The binder covered a surface of the ATPase BadF/BadG/BcrA/BcrD type domain-containing protein made up of an exposed β-strand edge, the loops at either end of it and a neighboring helical patch.

Target sequence: MYFAGVDIGSLATKSCIIDASNKLVTYAIKKTKADMAEVGKEALKECLRSAGLTFSDISYTVATGYGGNVALQAFADEKITEITCHSRGARFFFPKCRTIIDVGGQDSKVIKLNDAGRILKFAMNDKCAAGTGRFLEVMAGVLGVKF

Starting minibinder (76 residues): NEKLKEKIRKQLRSILVNAVENSPEGPYVYMSVEDENGETHSGAFAKESKDEKSKKLLEKIIDLKVKRYMRQLENV

Structure prediction before any mutation:
């Protein structure tokens, strides 16, 4: 059994395939295009080709990112928030990780996790209409450091 | 404008350095940044992460974040 993830971000579209043993099989990164559904499919097809798989071999596809709703309507089975996806992804490679600071194309995220990997606190810049100074204060608060 | 940029850089550096220095041993803090070409630069940090590669990555994250913040201010 194989499982796919597609992150359609503002700048880059990323896809990956994992197997039933939670091992990374392959991944692809492409520049995001105006037709987000098409670039998401292209990234997934590149993964399938690299792994010698067909779309019917994929049991479940999760989408996220700026274009997550587009992917959900076009080919994904579920949309999961970027916060949840980043938390799971960071812990996949770094099981001790408790803090994630991600500076993406359209937004910035800061996430604090407990020992079990559950989200304790988070903030996203796209939720803050205020300028950069306010986000720095919010970031410091989530991280538990002085501004 | 340059005064504001340097103030933001100093504040951001302080926040990120303190987050790493207050963490337990081992890779505790994951940081990533996406550049203008969509390429991701990332690493896991702990307070024992004192090597030049880790320092350069942190400064790259700061530089890219400051540039984005300044661009956001210009568009408002």

In the starting model, the binder's first strand paired with the target strand running from Thr99 to Val103. The binder's first helix lay against target Leu136, Ala140, Val145 and Phe147, and its second reached target Val103 to Gly105 and Thr132. All structures and all changes in binding were computed, and none was checked by experiment. Each candidate carried substitutions in the binder and was compared with the parent, the best design up to that point.

## Candidate 1

Leu16→Ile + Tyr30→Arg + Asp35→Glu came out far behind in the prediction. In the parent, Leu16 in the first helix rested on target Ile101, while Tyr30 in the first strand lay against target Ala90, Phe94 and Ile100. Asp35 only grazed target Leu11. The candidate could not be placed reliably on the target, so no contacts were available to explain the loss or assign it to one substitution.

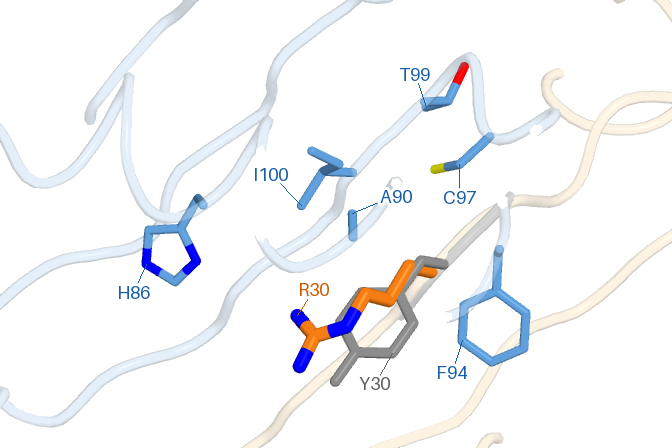
Tyr30→Arg near target Ala90, Phe94 and Ile100, with the old side chain in gray, the new one in orange and target residues in blue. The close-ups each come from a single predicted structure, whose polar contacts are dashed; a bond that most other predictions lack is treated as absent in the text.

## Candidate 2

Thr40→Ile left the modelled interface about as it was. In the binder's second strand, the threonine had only brushed target Lys14, and the isoleucine found no stable partner. Binder Glu34 lost its salt bridge to that lysine at no evident net cost. The starting design remained the parent.

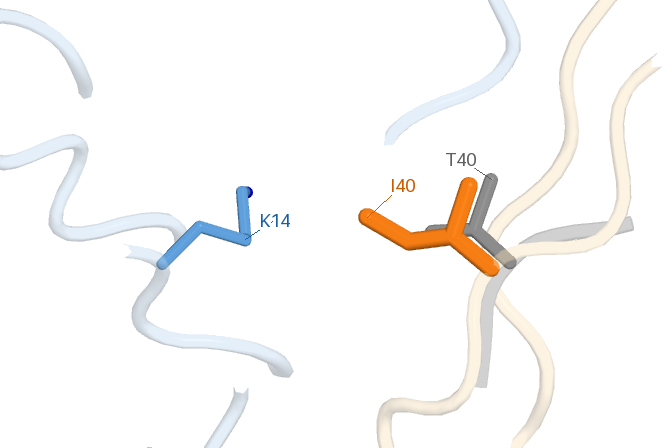
Thr40→Ile beside target Lys14.

## Candidate 3

Asn37→Asp was favored by the calculation and was carried forward. The asparagine, in a binder loop, had made no consistent contact, whereas the aspartate came just within reach of target Lys31. Attraction between opposite charges was a plausible cause, although no salt bridge was modelled.

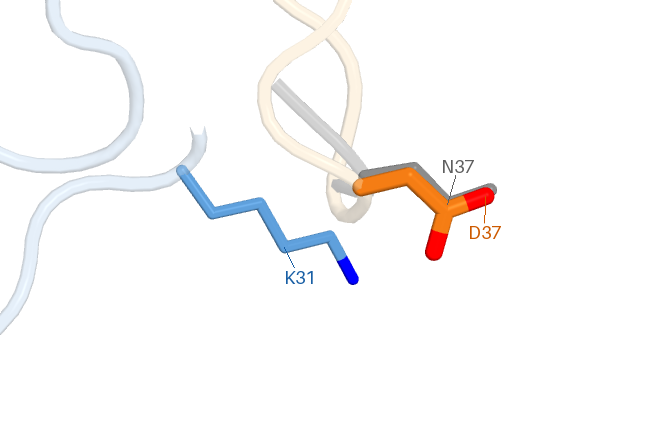
Asn37→Asp beside target Lys31.

## Candidate 4

With Glu25→Asp + Pro27→Glu, the modelled interface improved, and this candidate became the parent. Both positions lay in the loop before the binder's first strand. Residue 25 gave up a faint contact with target Lys96, and residue 27 moved from target Phe94 to Arg98, a suitable partner for an acid, though the like-charged target Asp115 was also close. Binder Tyr28 gained a backbone hydrogen bond to target Lys96, and the first helix added contacts with target Met139 and Val145, while binder Lys65 and Arg68 lost hydrogen bonds. The gain could not be credited to either substitution alone.

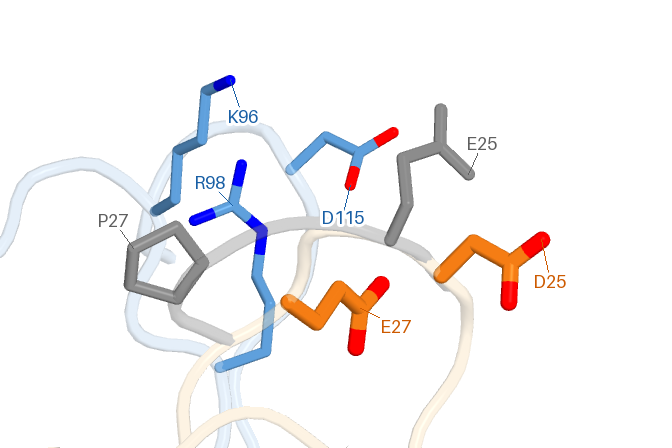
Pro27→Glu + Glu25→Asp near target Lys96, Arg98 and Asp115, with the old binder laid onto the new pose.

## Candidate 5

Glu27→Pro + Gly43→Asp finished level with the parent and was not retained. The restored proline left target Arg98 and only skimmed Lys96, and Asp43 in the second strand lightly met target Phe94. Binder Tyr28 lost its backbone bond to target Lys96, but binder Lys65 gained hydrogen bonds to target Ser108 and Asn125. Glu27 therefore seemed dispensable, at least alongside Asp43.

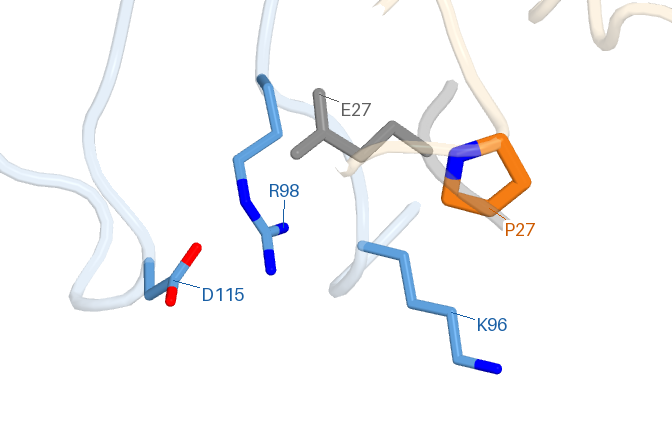
Glu27→Pro near target Lys96, Arg98 and Asp115.

## Candidate 6

The calculation was indifferent to Tyr30→Arg + Tyr69→Met, and the parent stood. Arg30 lost the ring's contacts with target Phe94 and Ile100 but kept the backbone bonds to target Thr99 and Ile101. In the second helix, Met69 lay on target Thr132 and Leu136, without the tyrosine's hydrogen bond to the Thr132 backbone or its contact with Phe135. Arginine could thus be accommodated at position 30, which suggested that it was not the sole problem in candidate 1.

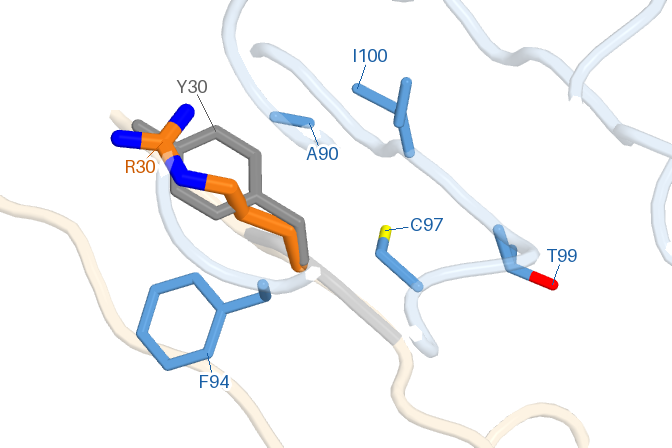
Tyr30→Arg near target Ala90, Phe94 and Ile100.

## Candidate 7

Tyr30→Leu made no appreciable difference to predicted binding and was set aside. Leucine reached the same nonpolar target residues, Ala90, Phe94 and Ile100, and preserved the strand pairing. This patch apparently did not require an aromatic ring.

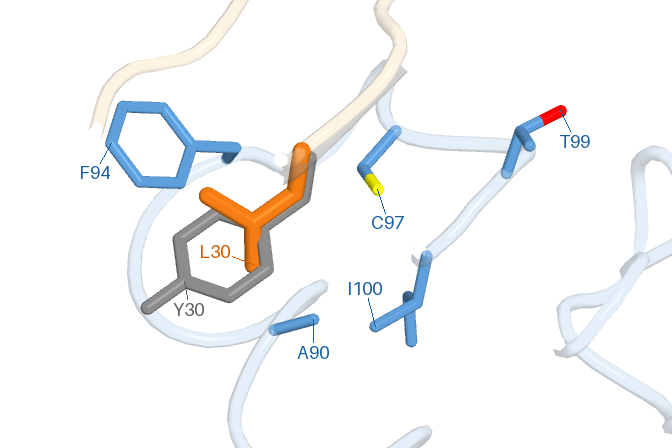
Tyr30→Leu near target Ala90, Phe94 and Ile100.

## Candidate 8

Ala19→Leu was strongly disfavored by the calculation. The alanine, in the first helix, had sat just within range of target Ile101, Leu143 and Val145. Leucine pressed directly on Ile101 and Leu143, but other contacts disappeared: binder Ile15 with target Ala140, binder Asn18 with target Val145, and binder Val29 with target Ile101. The side chain was probably too long for the space and displaced its neighbors, despite matching the site's nonpolar character.

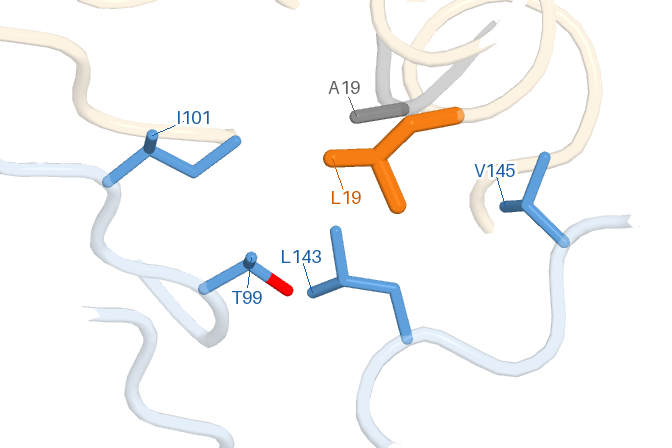
Ala19→Leu among target Thr99, Ile101, Leu143 and Val145.

## Candidate 9

For Tyr28→Ala + Tyr30→Phe, the prediction was essentially unchanged, as was the parent. Ala28, at the start of the first strand, lost the tyrosine's packing against target Lys96 and Cys97 and its backbone bond to Thr99. Phe30 reproduced the contacts of Tyr30, implying that the hydroxyl mattered little. New contacts from binder Gln72 to target Gly105 and from binder Val76 to target Cys128 may have offset the losses.

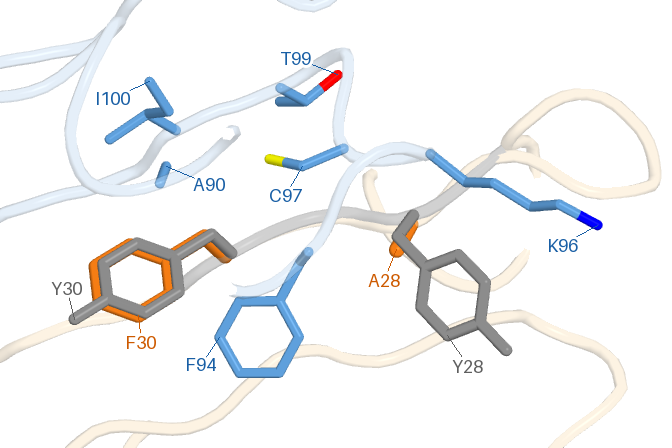
Tyr28→Ala + Tyr30→Phe near target Phe94, Lys96, Cys97 and Ile100.

## Candidate 10

Tyr28→Glu + Lys65→Met came out ahead in the prediction and replaced the parent. Glu28 stayed against target Lys96, now offering a complementary charge, but lost the contact with Cys97 and the backbone bond to Thr99. In the second helix, Met65 kept the lysine's packing on target Ile101 and Val103 without its hydrogen bond to the Ile101 backbone. An uncharged chain may have suited these nonpolar residues better, although neither substitution was tested alone. Binder Arg68 and Gln72 also settled onto the target loop from Gly104 to Gln106, while binder Leu12 drew away from target Leu136 and Met139.

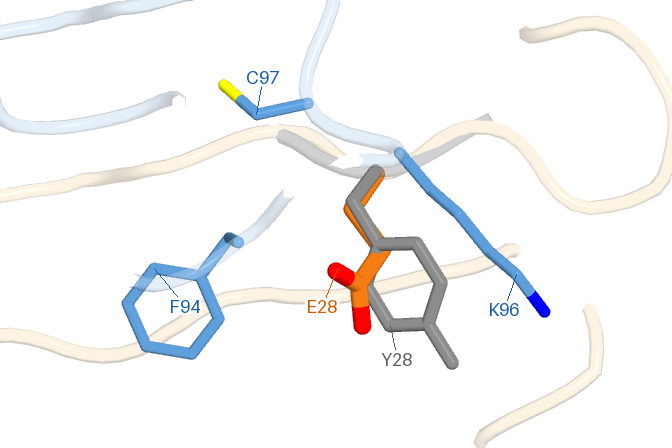
Tyr28→Glu near target Phe94, Lys96 and Cys97.

## Candidate 11

Glu28→Val + Tyr30→Leu was neither favored nor disfavored, and was not adopted. Valine, a good strand former, touched target Phe94 and Cys97 as well as Lys96 and recovered the backbone bond to Thr99. Leu30 matched the tyrosine's contacts. The richer packing brought no predicted gain, but the result suggested that position 28 did not need a negative charge.

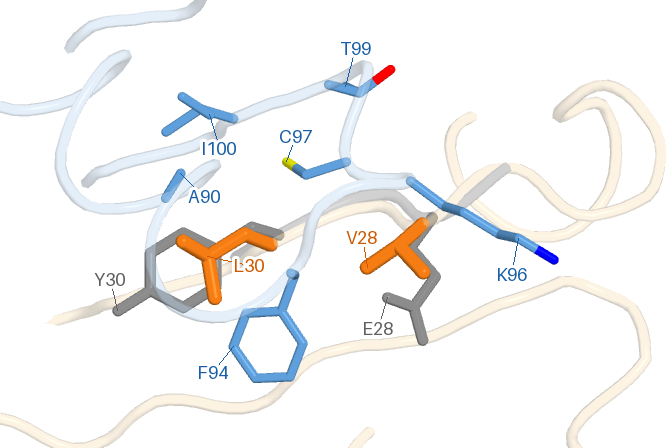
Glu28→Val + Tyr30→Leu near target Ala90, Phe94, Lys96 and Cys97.

## Candidate 12

The substitutions Glu34→Trp + Met65→Gly caused the modelled interface to deteriorate. Near the end of the first strand, Trp34 traded the salt bridge with target Lys14 for packing on target Ala12, Lys14 and Gly104. Gly65 lost target Ile101 and scarcely reached Val103, and binder Gln72 let go of target Gly104, Gln106 and Asp107. Glycine removes packing and tends to destabilize helices, so a loosened second helix was one explanation. The bulk of the tryptophan could also have contributed.

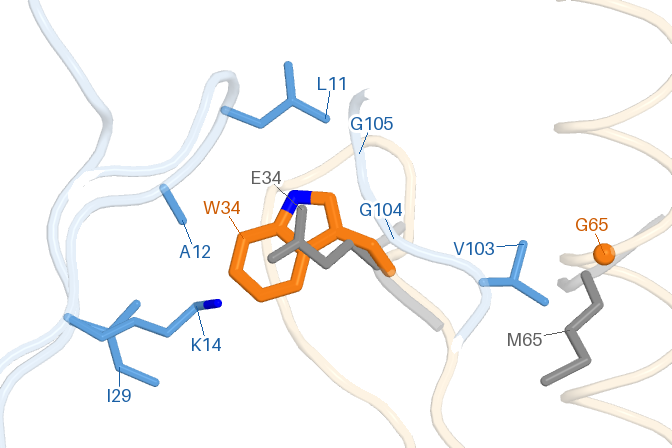
Glu34→Trp + Met65→Gly near target Ala12, Lys14, Val103 and Gly104.

## Candidate 13

Tyr30→Leu, now made on the parent from candidate 10, again produced a tie in the prediction and was not kept. Both side chains lay on target Ala90 and Phe94 with the same backbone bonds, reinforcing the view that they were interchangeable here.

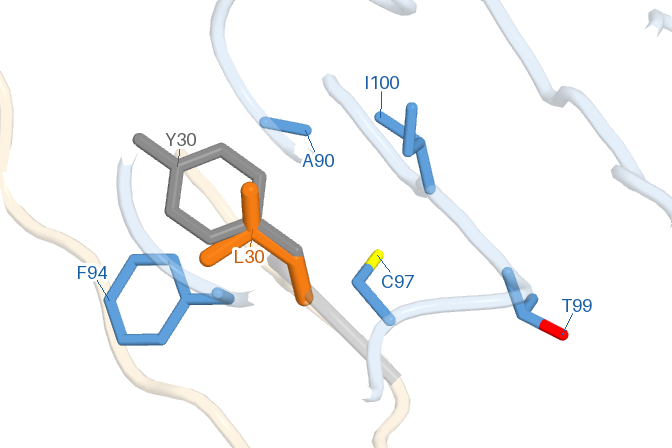
Tyr30→Leu near target Ala90, Phe94 and Thr99.

## Candidate 14

Glu27→Tyr + Tyr30→Asn + Ser32→Glu fell far behind in the prediction, and no dependable binding arrangement emerged. In the parent, Glu27 lay against target Arg98, Tyr30 covered target Ala90 and Phe94, and Ser32 hydrogen-bonded to target Asp102 from within the paired strand. Glutamate at position 32 would have put a larger, like-charged group beside that aspartate, and asparagine is a poor strand former. Either could have disrupted the pairing, but none of the substitutions was isolated.

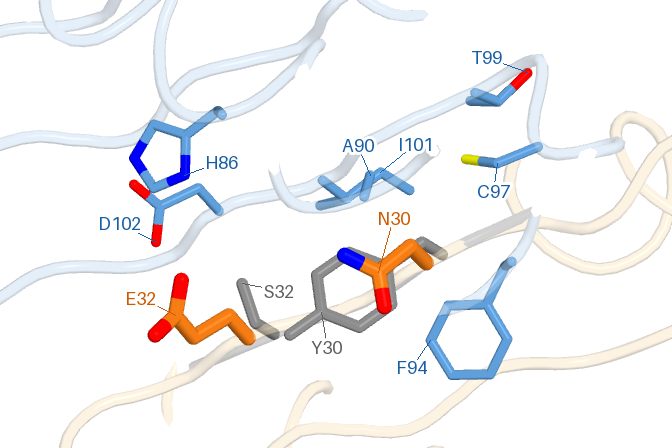
Tyr30→Asn + Ser32→Glu near target Ala90, Phe94, Ile101 and Asp102.

## Candidate 15

Asp25→Glu was neutral in the calculation, leaving the parent in place. Neither acid made a lasting contact with the target from this loop. The reversal suggested that Asp25, introduced in candidate 4, was not important in this background.

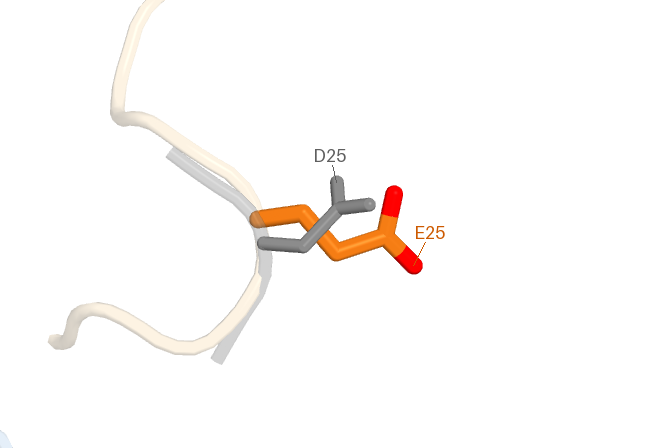
Asp25→Glu, with no target residue close enough to be drawn.

## Candidate 16

Glu28→Val + Glu34→Val + Thr40→Ile improved the modelled interface, and all three passed into the new parent. Val28 again met target Phe94, Lys96 and Cys97 and restored the backbone bond to Thr99. Val34 gave up the salt bridge with target Lys14 and lay on target Leu11 and Gly104. Ile40 exchanged a hydrogen bond to that lysine for packing against target Ala12, Lys14 and Ile29.

Val28 and Ile40 had each appeared in candidates that brought no predicted gain, and Val34 was never tested alone. One reading was that Val34 and Ile40, on adjacent strands, together formed a nonpolar surface that served better than the polar pair.

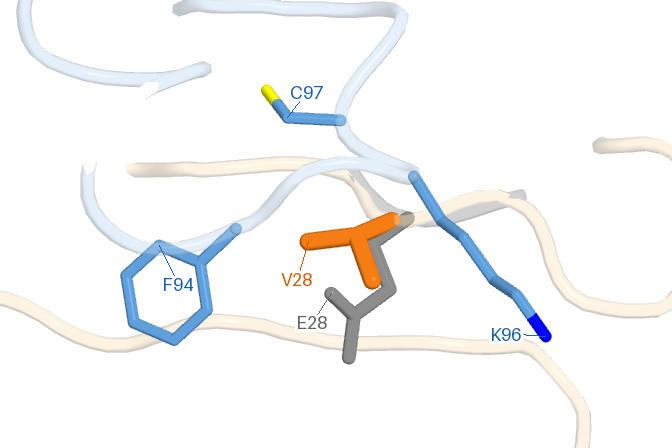
Glu28→Val near target Phe94, Lys96 and Cys97.

## Candidate 17

With Val29→Leu + Arg68→Gln, the prediction held steady and the parent was retained. Leu29, in the first strand, rested on target Thr99 as the valine had. Gln68, in the second helix, lost the arginine's packing on target Leu11, Gly104 and Gly105 but kept the contact with Val103 and the hydrogen bond to the Gly105 backbone. Arginine's length and charge thus appeared inessential.

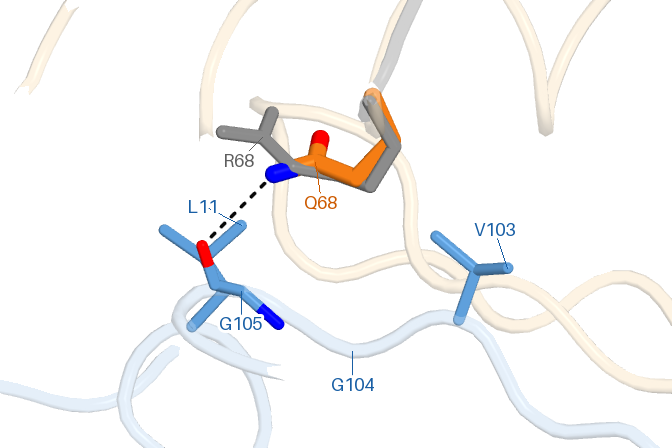
Arg68→Gln near target Leu11, Val103, Gly104 and Gly105.

## Candidate 18

Ala19→Val came out even with the parent in the prediction and was not taken forward. Valine kept the contact with target Leu143 and added target Ile101, while binder Met31 lost its own contact with Ile101. Together with candidate 8, this suggested room for a small branched side chain but not for the longer leucine.

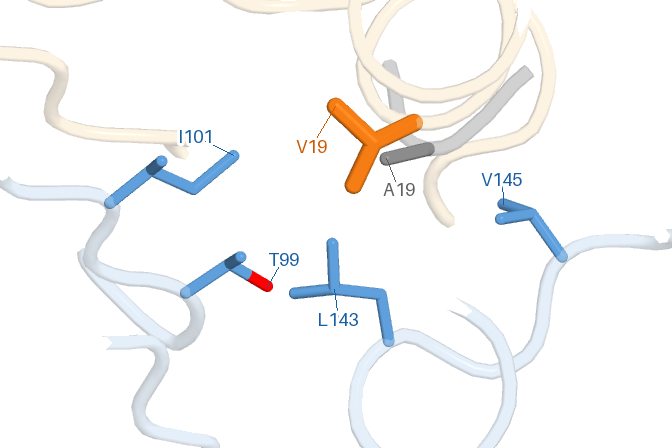
Ala19→Val among target Thr99, Ile101, Leu143 and Val145.

## Final design and target preferences

The best design overall was candidate 16, which came out far ahead of the start in the prediction and had a confidently modelled interface. It carried Glu25→Asp + Pro27→Glu + Tyr28→Val + Glu34→Val + Asn37→Asp + Thr40→Ile + Lys65→Met.

Final sequence: NEKLKEKIRKQLRSILVNAVENSPDGEVVYMSVVDEDGEIHSGAFAKESKDEKSKKLLEKIIDLMVKRYMRQLENV

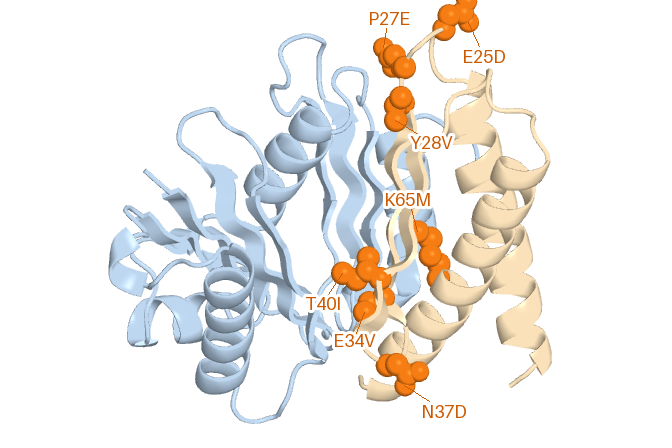
The whole final complex, with the target in pale blue, the binder in pale orange and side chains that differ from the start as orange spheres.

The predictions favored a binder that paired residues 28 to 34 with the target backbone from Lys96 to Val103. Positions 28 and 30 accepted varied side chains while that pairing held, and every retained design kept the small, polar Ser32 beside target Asp102. Compact nonpolar residues at 34 and 40, covering target Leu11, Ala12 and Ile29, were favored in combination with Val28. The only single substitution to improve the prediction was an acid at 37, near target Lys31.

On the flanks, the favored model placed binder Ile15 on the nonpolar patch around target Leu136 and Phe147, Leu16 on target Ile101, and a small residue at 19 against target Leu143. In the second helix, it had a nonpolar Met65 on target Val103, polar side chains at 68 and 72 bonding to the target loop from Gly104 to Asp107, and a large side chain at 69 on target Thr132 and Leu136.

The clearest thing to avoid, according to the calculation, was leucine at 19. It also disfavored Trp34 with Gly65, Ile16 with Arg30 and Glu35, and Tyr27 with Asn30 and Glu32, although those warnings applied to the combinations rather than to any single member.